# Editing a nanobody against a DUF2750 domain protein

A tryptophan on a helix marks this site on the target, a DUF2750 domain-containing protein from Gammaproteobacteria. Acidic side chains line the same helix, and neighbouring strands and loops add hydrophobic surface. The binder is a nanobody, numbered sequentially along its chain rather than by an antibody scheme. Nothing here is measured in a lab: structures and outcomes alike are computed.

Target sequence: MKTDQPSDISDKKMEQNFKKNYQDFIENVLHTQKVWGLQCAEGWAVCESNDYKDKEVLLFWSDENKAKKLAIDEWADYQPMMIEIDVFIDSWLHGMDEDGIYVGVDWGTDLDGVEIEPVVLIDDLLDD

Starting binder: EVQLVESGGGLVQAGGSLRLSCVASGITLFNPELAWYRQPPGNERDWVATINVLSTHYADSVKGRFTVSRDNAKNTLYLQMNSLEPEDTATYYCWDKYRDIWGQGTLVTVSS

At the start, the binder's P32 in CDR1 rests on the target's S91 and W92. CDR2 lies across target W44, G95 and D99, Y98 in CDR3 covers target V87, D90 and S91, and framework N72 holds the target backbone at C40 and A41. Each mutant is built on and compared with the reference, the best design so far. All edits are to the binder.

## F30N+N52R

Following F30N+N52R, the complex shows improved predicted binding. In CDR1, F30 has no stable contact, whereas N30 hydrogen-bonds to the backbone of target M82 and, through its own backbone, to target W92. In CDR2, R52 replaces the asparagine's hydrogen bonds to target E98 and D99 with salt bridges, a natural match for this acidic patch, though contact with G95 goes. Nearby, binder V53 moves onto target L58 and W92, and the CDR2 backbone lets go of D99. Either edit could be responsible, and both enter the reference.

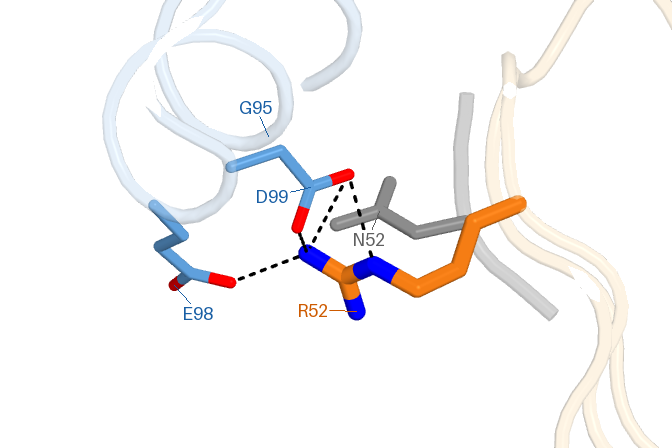
N52R beside target G95, E98 and D99, with the old side chain in gray, the new one in orange and target residues in blue. These views use one predicted model apiece and draw its polar contacts as dashes; the text goes by what most predictions agree on, which may be fewer bonds.

## R99M

Carrying R99M, the binder is predicted to bind like the reference. The CDR3 arginine only grazes target V87, and methionine finds no lasting partner. The positive charge seems to contribute little here, and the edit is not kept.

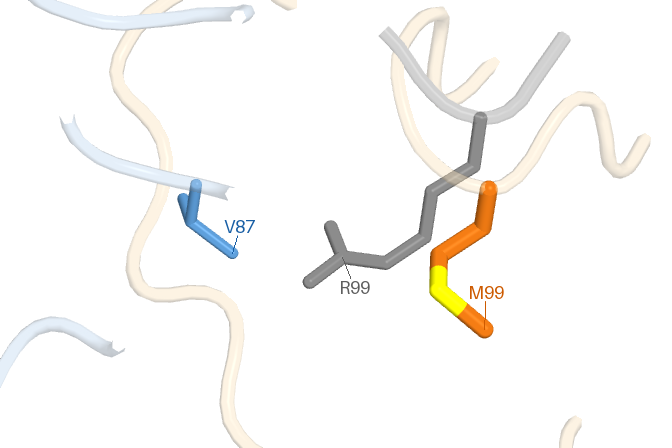
R99M near target V87.

## P32E

P32E is predicted to reduce affinity for the target. Proline lies against target S91 and W92. Glutamate keeps the W92 contact, reaches G95 and makes a backbone hydrogen bond to S91, but it also brings a negative charge close to target D99. Repulsion probably outweighs the gains, so proline stays.

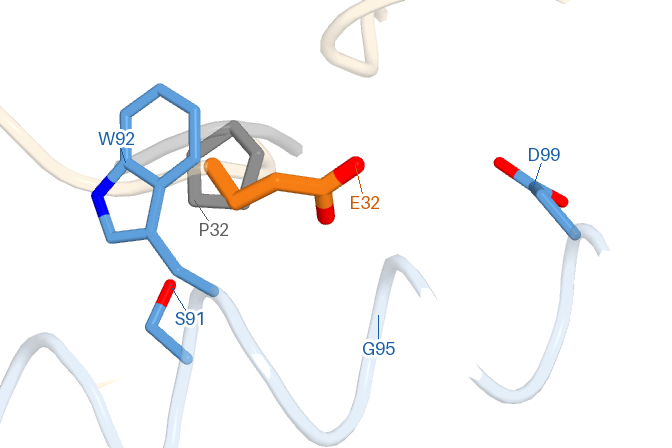
P32E with target S91, W92, G95 and D99.

## R52G+L54T+Y98N

For R52G+L54T+Y98N, the model expects binding to fall sharply, and it finds no reliable placement for the binder. The edits remove the arginine paired with target E98 and D99, the leucine against target V46, E56 and I101, and the ring covering target V87, D90 and S91. Smaller side chains plausibly leave too little to hold the complex, but the losses cannot be separated. None is kept.

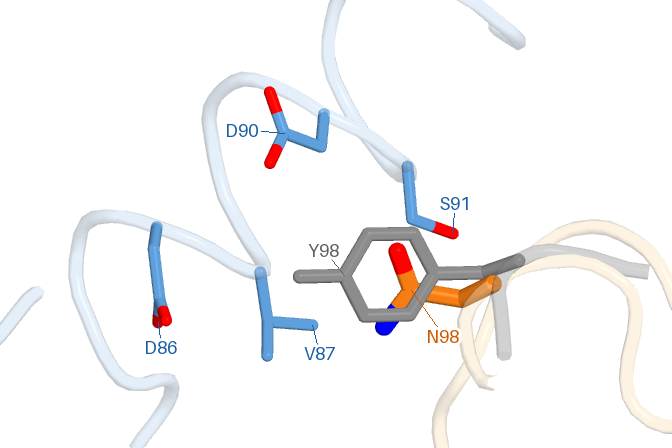
Y98N with target D86, V87, D90 and S91.

## P32E+R52D+Y98W

With P32E+R52D+Y98W included, the binder is expected to underperform the reference badly, again without a dependable pose. In the reference geometry, both new acids would face the target's E98 and D99 patch, and one replaces the arginine that complements it. Charge conflict is a likely cause. That leaves the larger ring at binder position 98 unjudged, and the mutant is dropped.

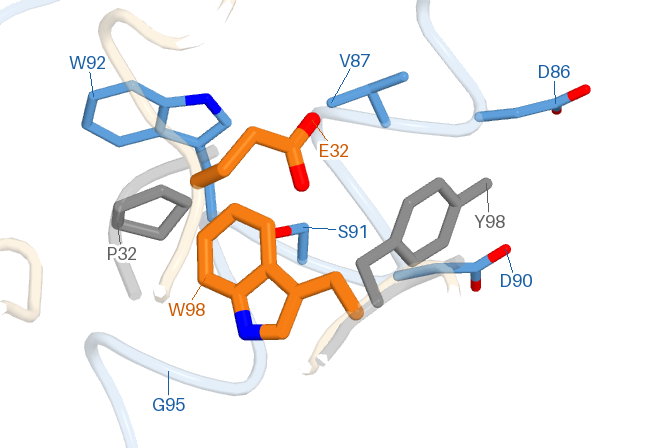
Y98W and P32E laid onto the earlier design's pose, near target D86, V87, D90, S91 and W92.

## N30W+R52L+K97H

The N30W+R52L+K97H mutant is modelled as a much weaker binder than the reference. W30 lies against target W44 and W92 but gives up the asparagine's hydrogen bonds. L52 still touches target D99 but cannot form salt bridges, and H97 in CDR3 loses the lysine's faint contact with target E98. Hydrophobic packing appears a poor exchange for these polar contacts, though no edit can be singled out. The reference stands.

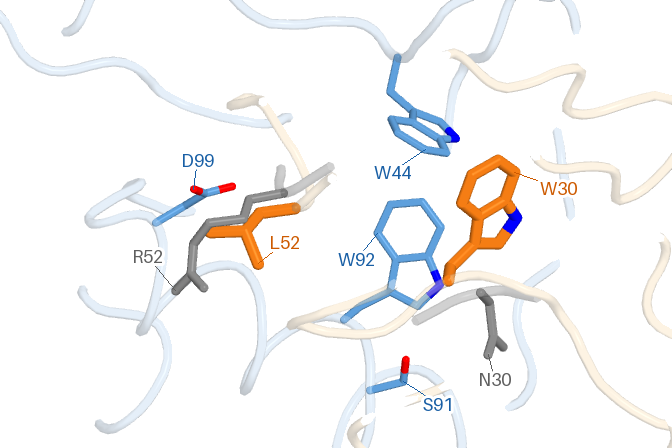
N30W and R52L with target W44, S91, W92 and D99, the old binder laid onto the new pose.

## L54K

Following L54K, the complex shows impaired predicted binding. The CDR2 lysine forms a salt bridge with target E56 and stays against I101, but loses the leucine's contact with V46. Placing a charge in partly hydrophobic surroundings may cost more than the ion pair returns. Leucine remains.

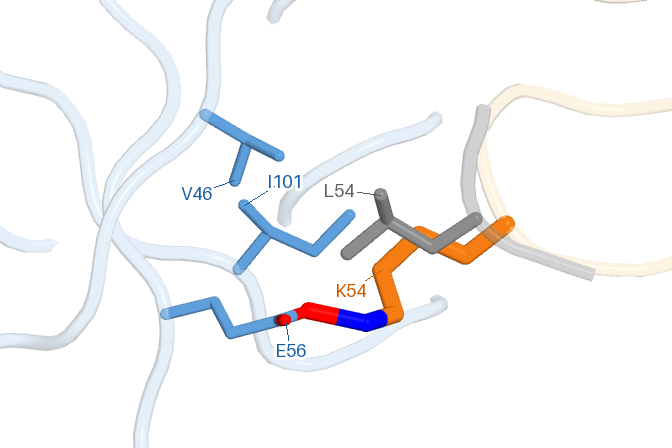
L54K with target V46, E56 and I101.

## P32Y

Carrying P32Y, the binder is predicted to bind far better than the reference. Where proline reaches only target S91 and W92, tyrosine extends along the helix over G95, M96 and D99. It hydrogen-bonds to D99, and its backbone bonds to S91. Glycine has no side chain, so G95 likely leaves room for a flat ring, with the hydroxyl meeting the acid beyond. Binder Y98 also shifts from target S91 toward D86. P32Y joins the reference.

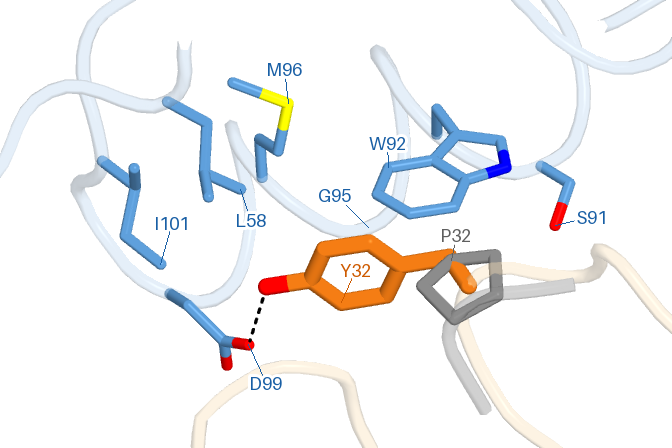
P32Y with target S91, W92, G95, M96 and D99.

## V53Y+Y98M

V53Y+Y98M is predicted to reduce affinity greatly. Y53 keeps the valine's contacts with target W44, L58 and W92, adds G43 and V46, and hydrogen-bonds to the W44 backbone. However, binder L54 loses target V46, and binder N72 loses its hydrogen bond to target Q39. M98 stays on target D86 and V87 but lacks the tyrosine's hydrogen bond to D86 and its contact with D90. Crowding at 53, the missing ring at 98, or both could be responsible. Neither edit is kept.

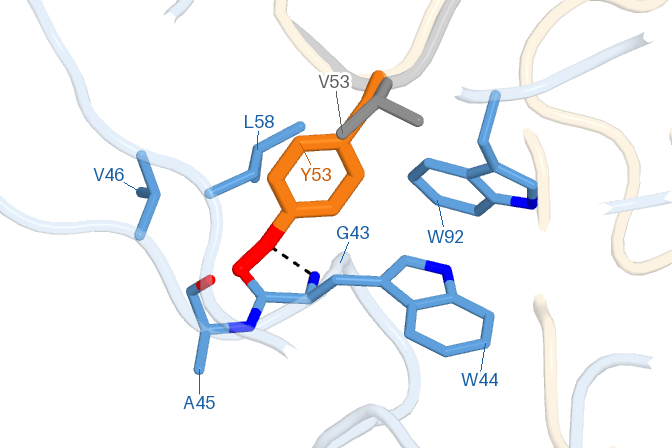
V53Y with target G43, W44, V46, L58 and W92.

## H57Y

For H57Y, the model expects binding to hold. The CDR2 histidine has no consistent contact, and tyrosine only brushes target D99, as suits a position at the rim of the interface. The reference keeps histidine.

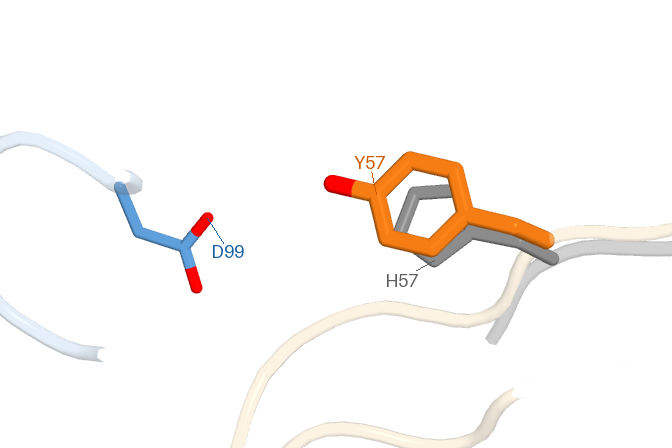
H57Y near target D99.

## N30R+Y32F

With N30R+Y32F included, the binder is expected to fall far behind the reference, and no convincing pose emerges. Arginine replaces the short amide bonded to the backbone of target M82, while phenylalanine lacks the hydroxyl that can bond to target D99. Either change could unsettle CDR1, so this mutant does not establish the hydroxyl's worth. It is set aside.

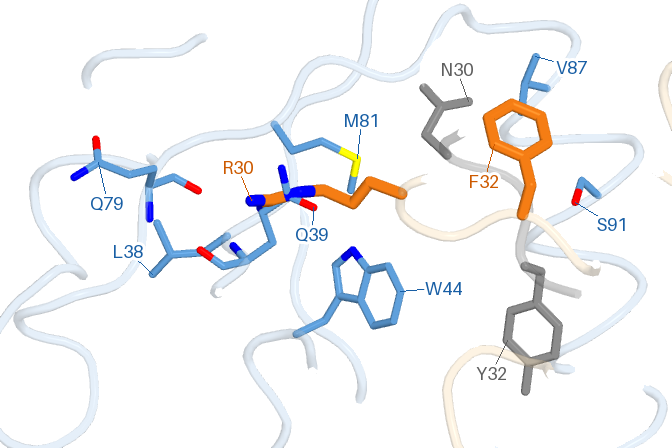
Y32F and N30R laid onto the earlier design's pose, near target Q39, W44, M81, V87 and S91.

## R99Y

The R99Y mutant is no different from the reference in predicted binding. Tyrosine, like arginine, just skims target V87, while neighbouring binder Y98 trades packing on target D86 for S91. As with methionine, the position seems indifferent to chemistry. Arginine stays.

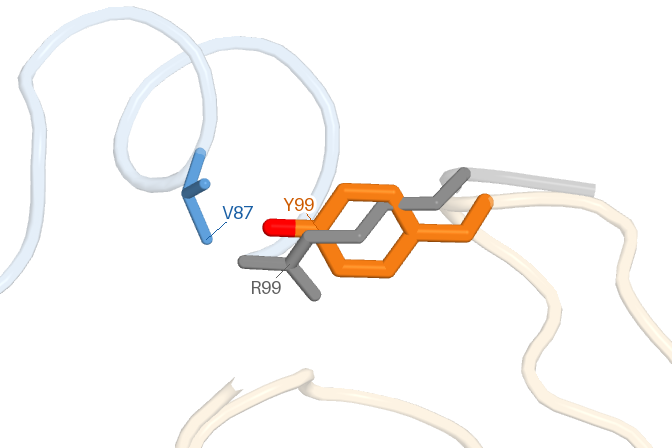
R99Y near target V87.

## Y32H

Following Y32H, the complex shows severely impaired predicted binding and has no trustworthy pose. Histidine is aromatic and can hydrogen-bond, but it is shorter and more polar than tyrosine. It may neither cover target G95 and M96 well nor reach D99, although without a pose that remains a guess. Tyrosine is retained.

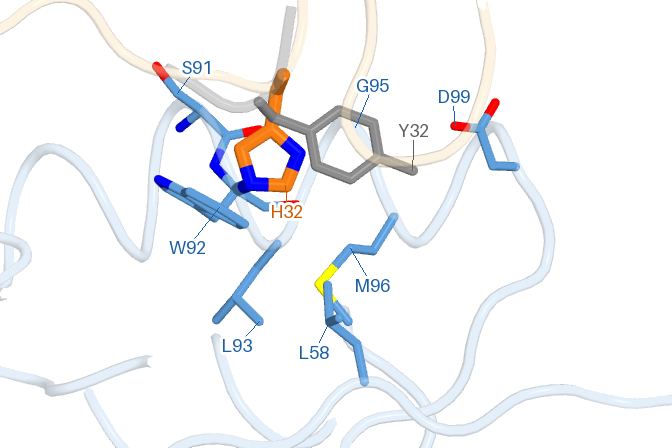
Y32H with target S91, W92, G95, M96 and D99.

## N30R

Carrying N30R alone, the binder is predicted to bind far worse than the reference. Arginine rests on target M81 and keeps the backbone hydrogen bond to W92, but the bond to the M82 backbone disappears. The short amide seems to fit where a long side chain cannot substitute. This edit could by itself account for much of the decline in N30R+Y32F, and it is not kept.

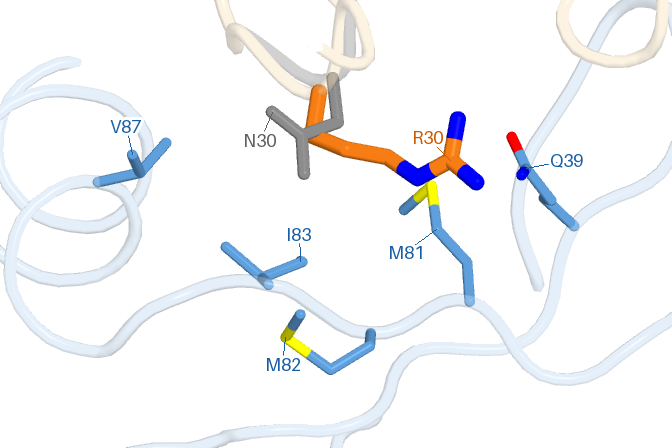
N30R with target Q39, M81, M82 and I83.

## Y32M+V53A

Y32M+V53A is predicted to lower affinity. M32 preserves the backbone bond to target S91 and lies on W92, G95 and M96, but no longer reaches D99. A53 keeps target W92 while losing W44 and L58. Both edits thin the interface around W92, and either may explain the drop. The reference is unchanged.

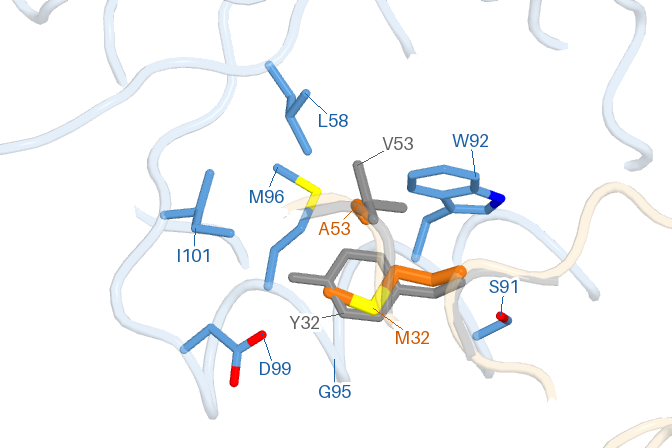
Y32M and V53A with target L58, W92, G95, M96 and D99.

## N31T+H57Y+R99Y

For N31T+H57Y+R99Y, the model expects binding to rise. T31 in CDR1, like asparagine, only grazes target V87, S91 and W92, and the new tyrosines lightly touch target D99 and V87. The gains appear elsewhere: binder L54 reaches target L58, binder K97 forms a salt bridge with target E98, and binder Y98 regains target S91. Each tyrosine is neutral alone, which points to T31 or to the combination. All three edits enter the reference.

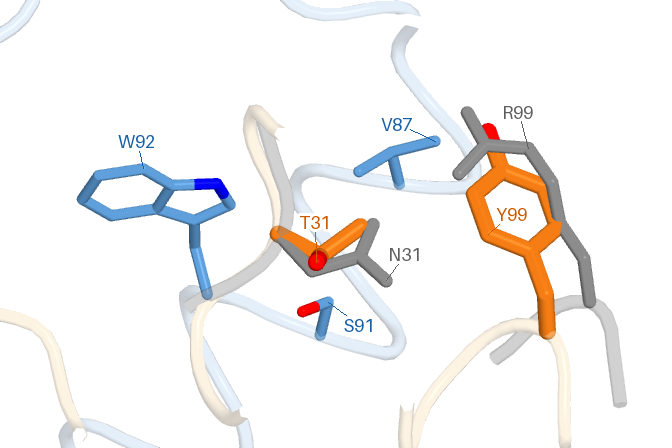
N31T and R99Y near target V87, S91 and W92.

## T31I+Y32W+L54M

With T31I+Y32W+L54M included, the binder is expected to underperform the reference. I31 and M54 have the same target neighbours as the residues they replace. W32 extends to target L58 and I101 but loses the hydrogen bond to D99. Binder V53 leaves target L58, and the salt bridge from binder K97 breaks. The bulkier ring may be displacing its neighbours, though it is not tested alone. The mutant is dropped.

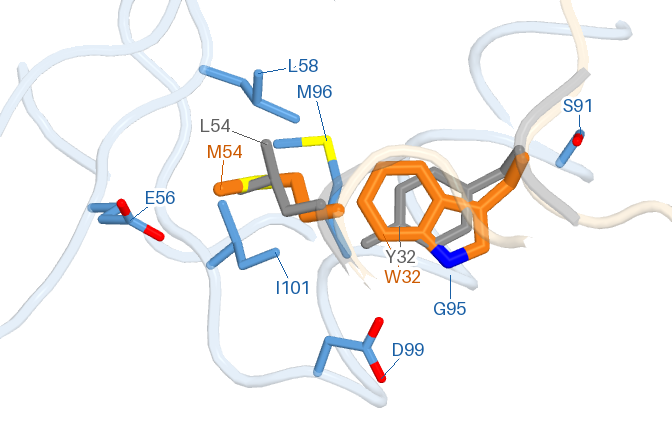
Y32W and L54M with target E56, L58, G95, M96, D99 and I101.

## T31L+V53P

The T31L+V53P mutant is predicted to be a far weaker binder than the reference, and its pose shifts. L31 goes beyond threonine's glancing contacts to lie on target W44 and M81, and its backbone bonds to W92. Binder N30 loses its hydrogen bonds to target M82 and W92, suggesting that CDR1 has slipped out of register. P53 retains target W92 but leaves W44 and L58. Either edit could drive the shift, and neither is kept.

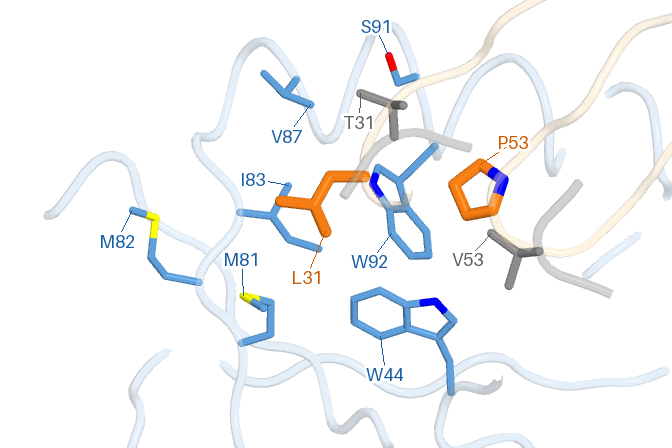
T31L and V53P with target W44, M81, M82 and W92.

## T31N

Following the reversion T31N, the complex shows impaired predicted binding. Both residues merely brush target V87, S91 and W92, so direct contacts do not explain it. However, binder N30 loses its bond to the target M82 backbone, and binder Y98 loses packing on target D86. Threonine's branched side chain may help set the shape of CDR1. This isolates a contribution from T31 when Y57 and Y99 are present, and threonine stays.

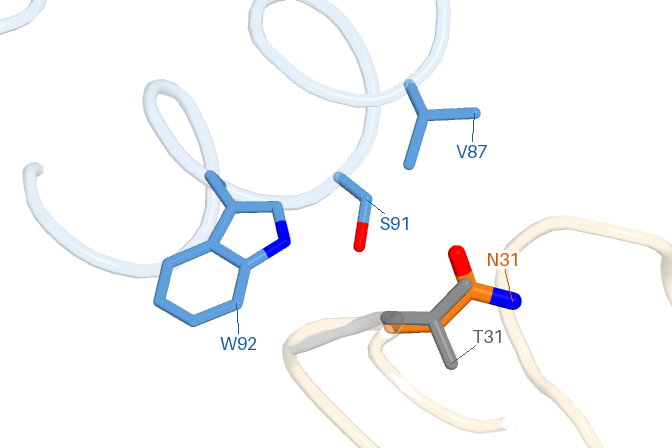
T31N near target V87, S91 and W92.

## The resulting design

The best design carries F30N+N31T+P32Y+N52R+H57Y+R99Y. It is predicted to bind far better than the starting nanobody, with a confidently modelled interface.

Final binder: EVQLVESGGGLVQAGGSLRLSCVASGITLNTYELAWYRQPPGNERDWVATIRVLSTYYADSVKGRFTVSRDNAKNTLYLQMNSLEPEDTATYYCWDKYYDIWGQGTLVTVSS

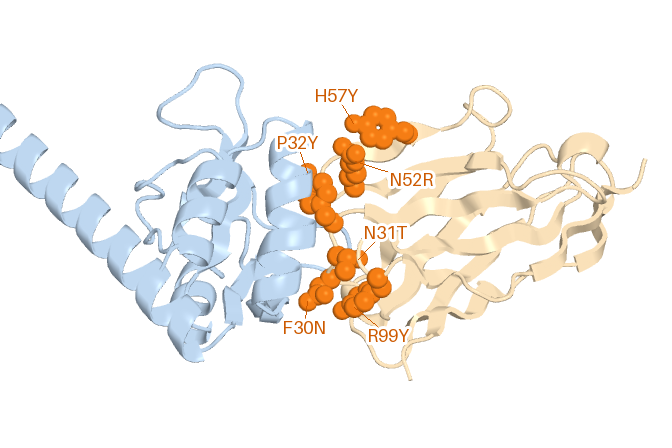
The whole final complex, with the target in pale blue, the binder in pale orange and side chains that differ from the start as orange spheres.

## What this target wants

The predictions favor tyrosine at binder position 32, lying over target W92, G95 and M96 and hydrogen-bonding to D99. Beside it they favor threonine at 31, apparently for an indirect effect, and asparagine at 30 to engage the target M82 backbone.

Target E98 and D99 appear to want positive partners, supplied by binder R52 and K97. The surface formed by target W44, V46, L58 and I101 suits the modest aliphatic side chains of binder V53 and L54, and binder Y98 covers the helix from target D86 to S91. Support for R52, K97, V53 and Y98 comes only from contacts and combined edits. Framework N72 holds target Q39 through A41 but is never varied, while binder positions 57 and 99 tolerate the changes tried.

The predictions argue against acids facing the target's acidic patch, histidine at 32, arginine at 30 and lysine at 54. An added salt bridge or broader packing repeatedly fails to improve predicted binding when existing contacts are lost along with it.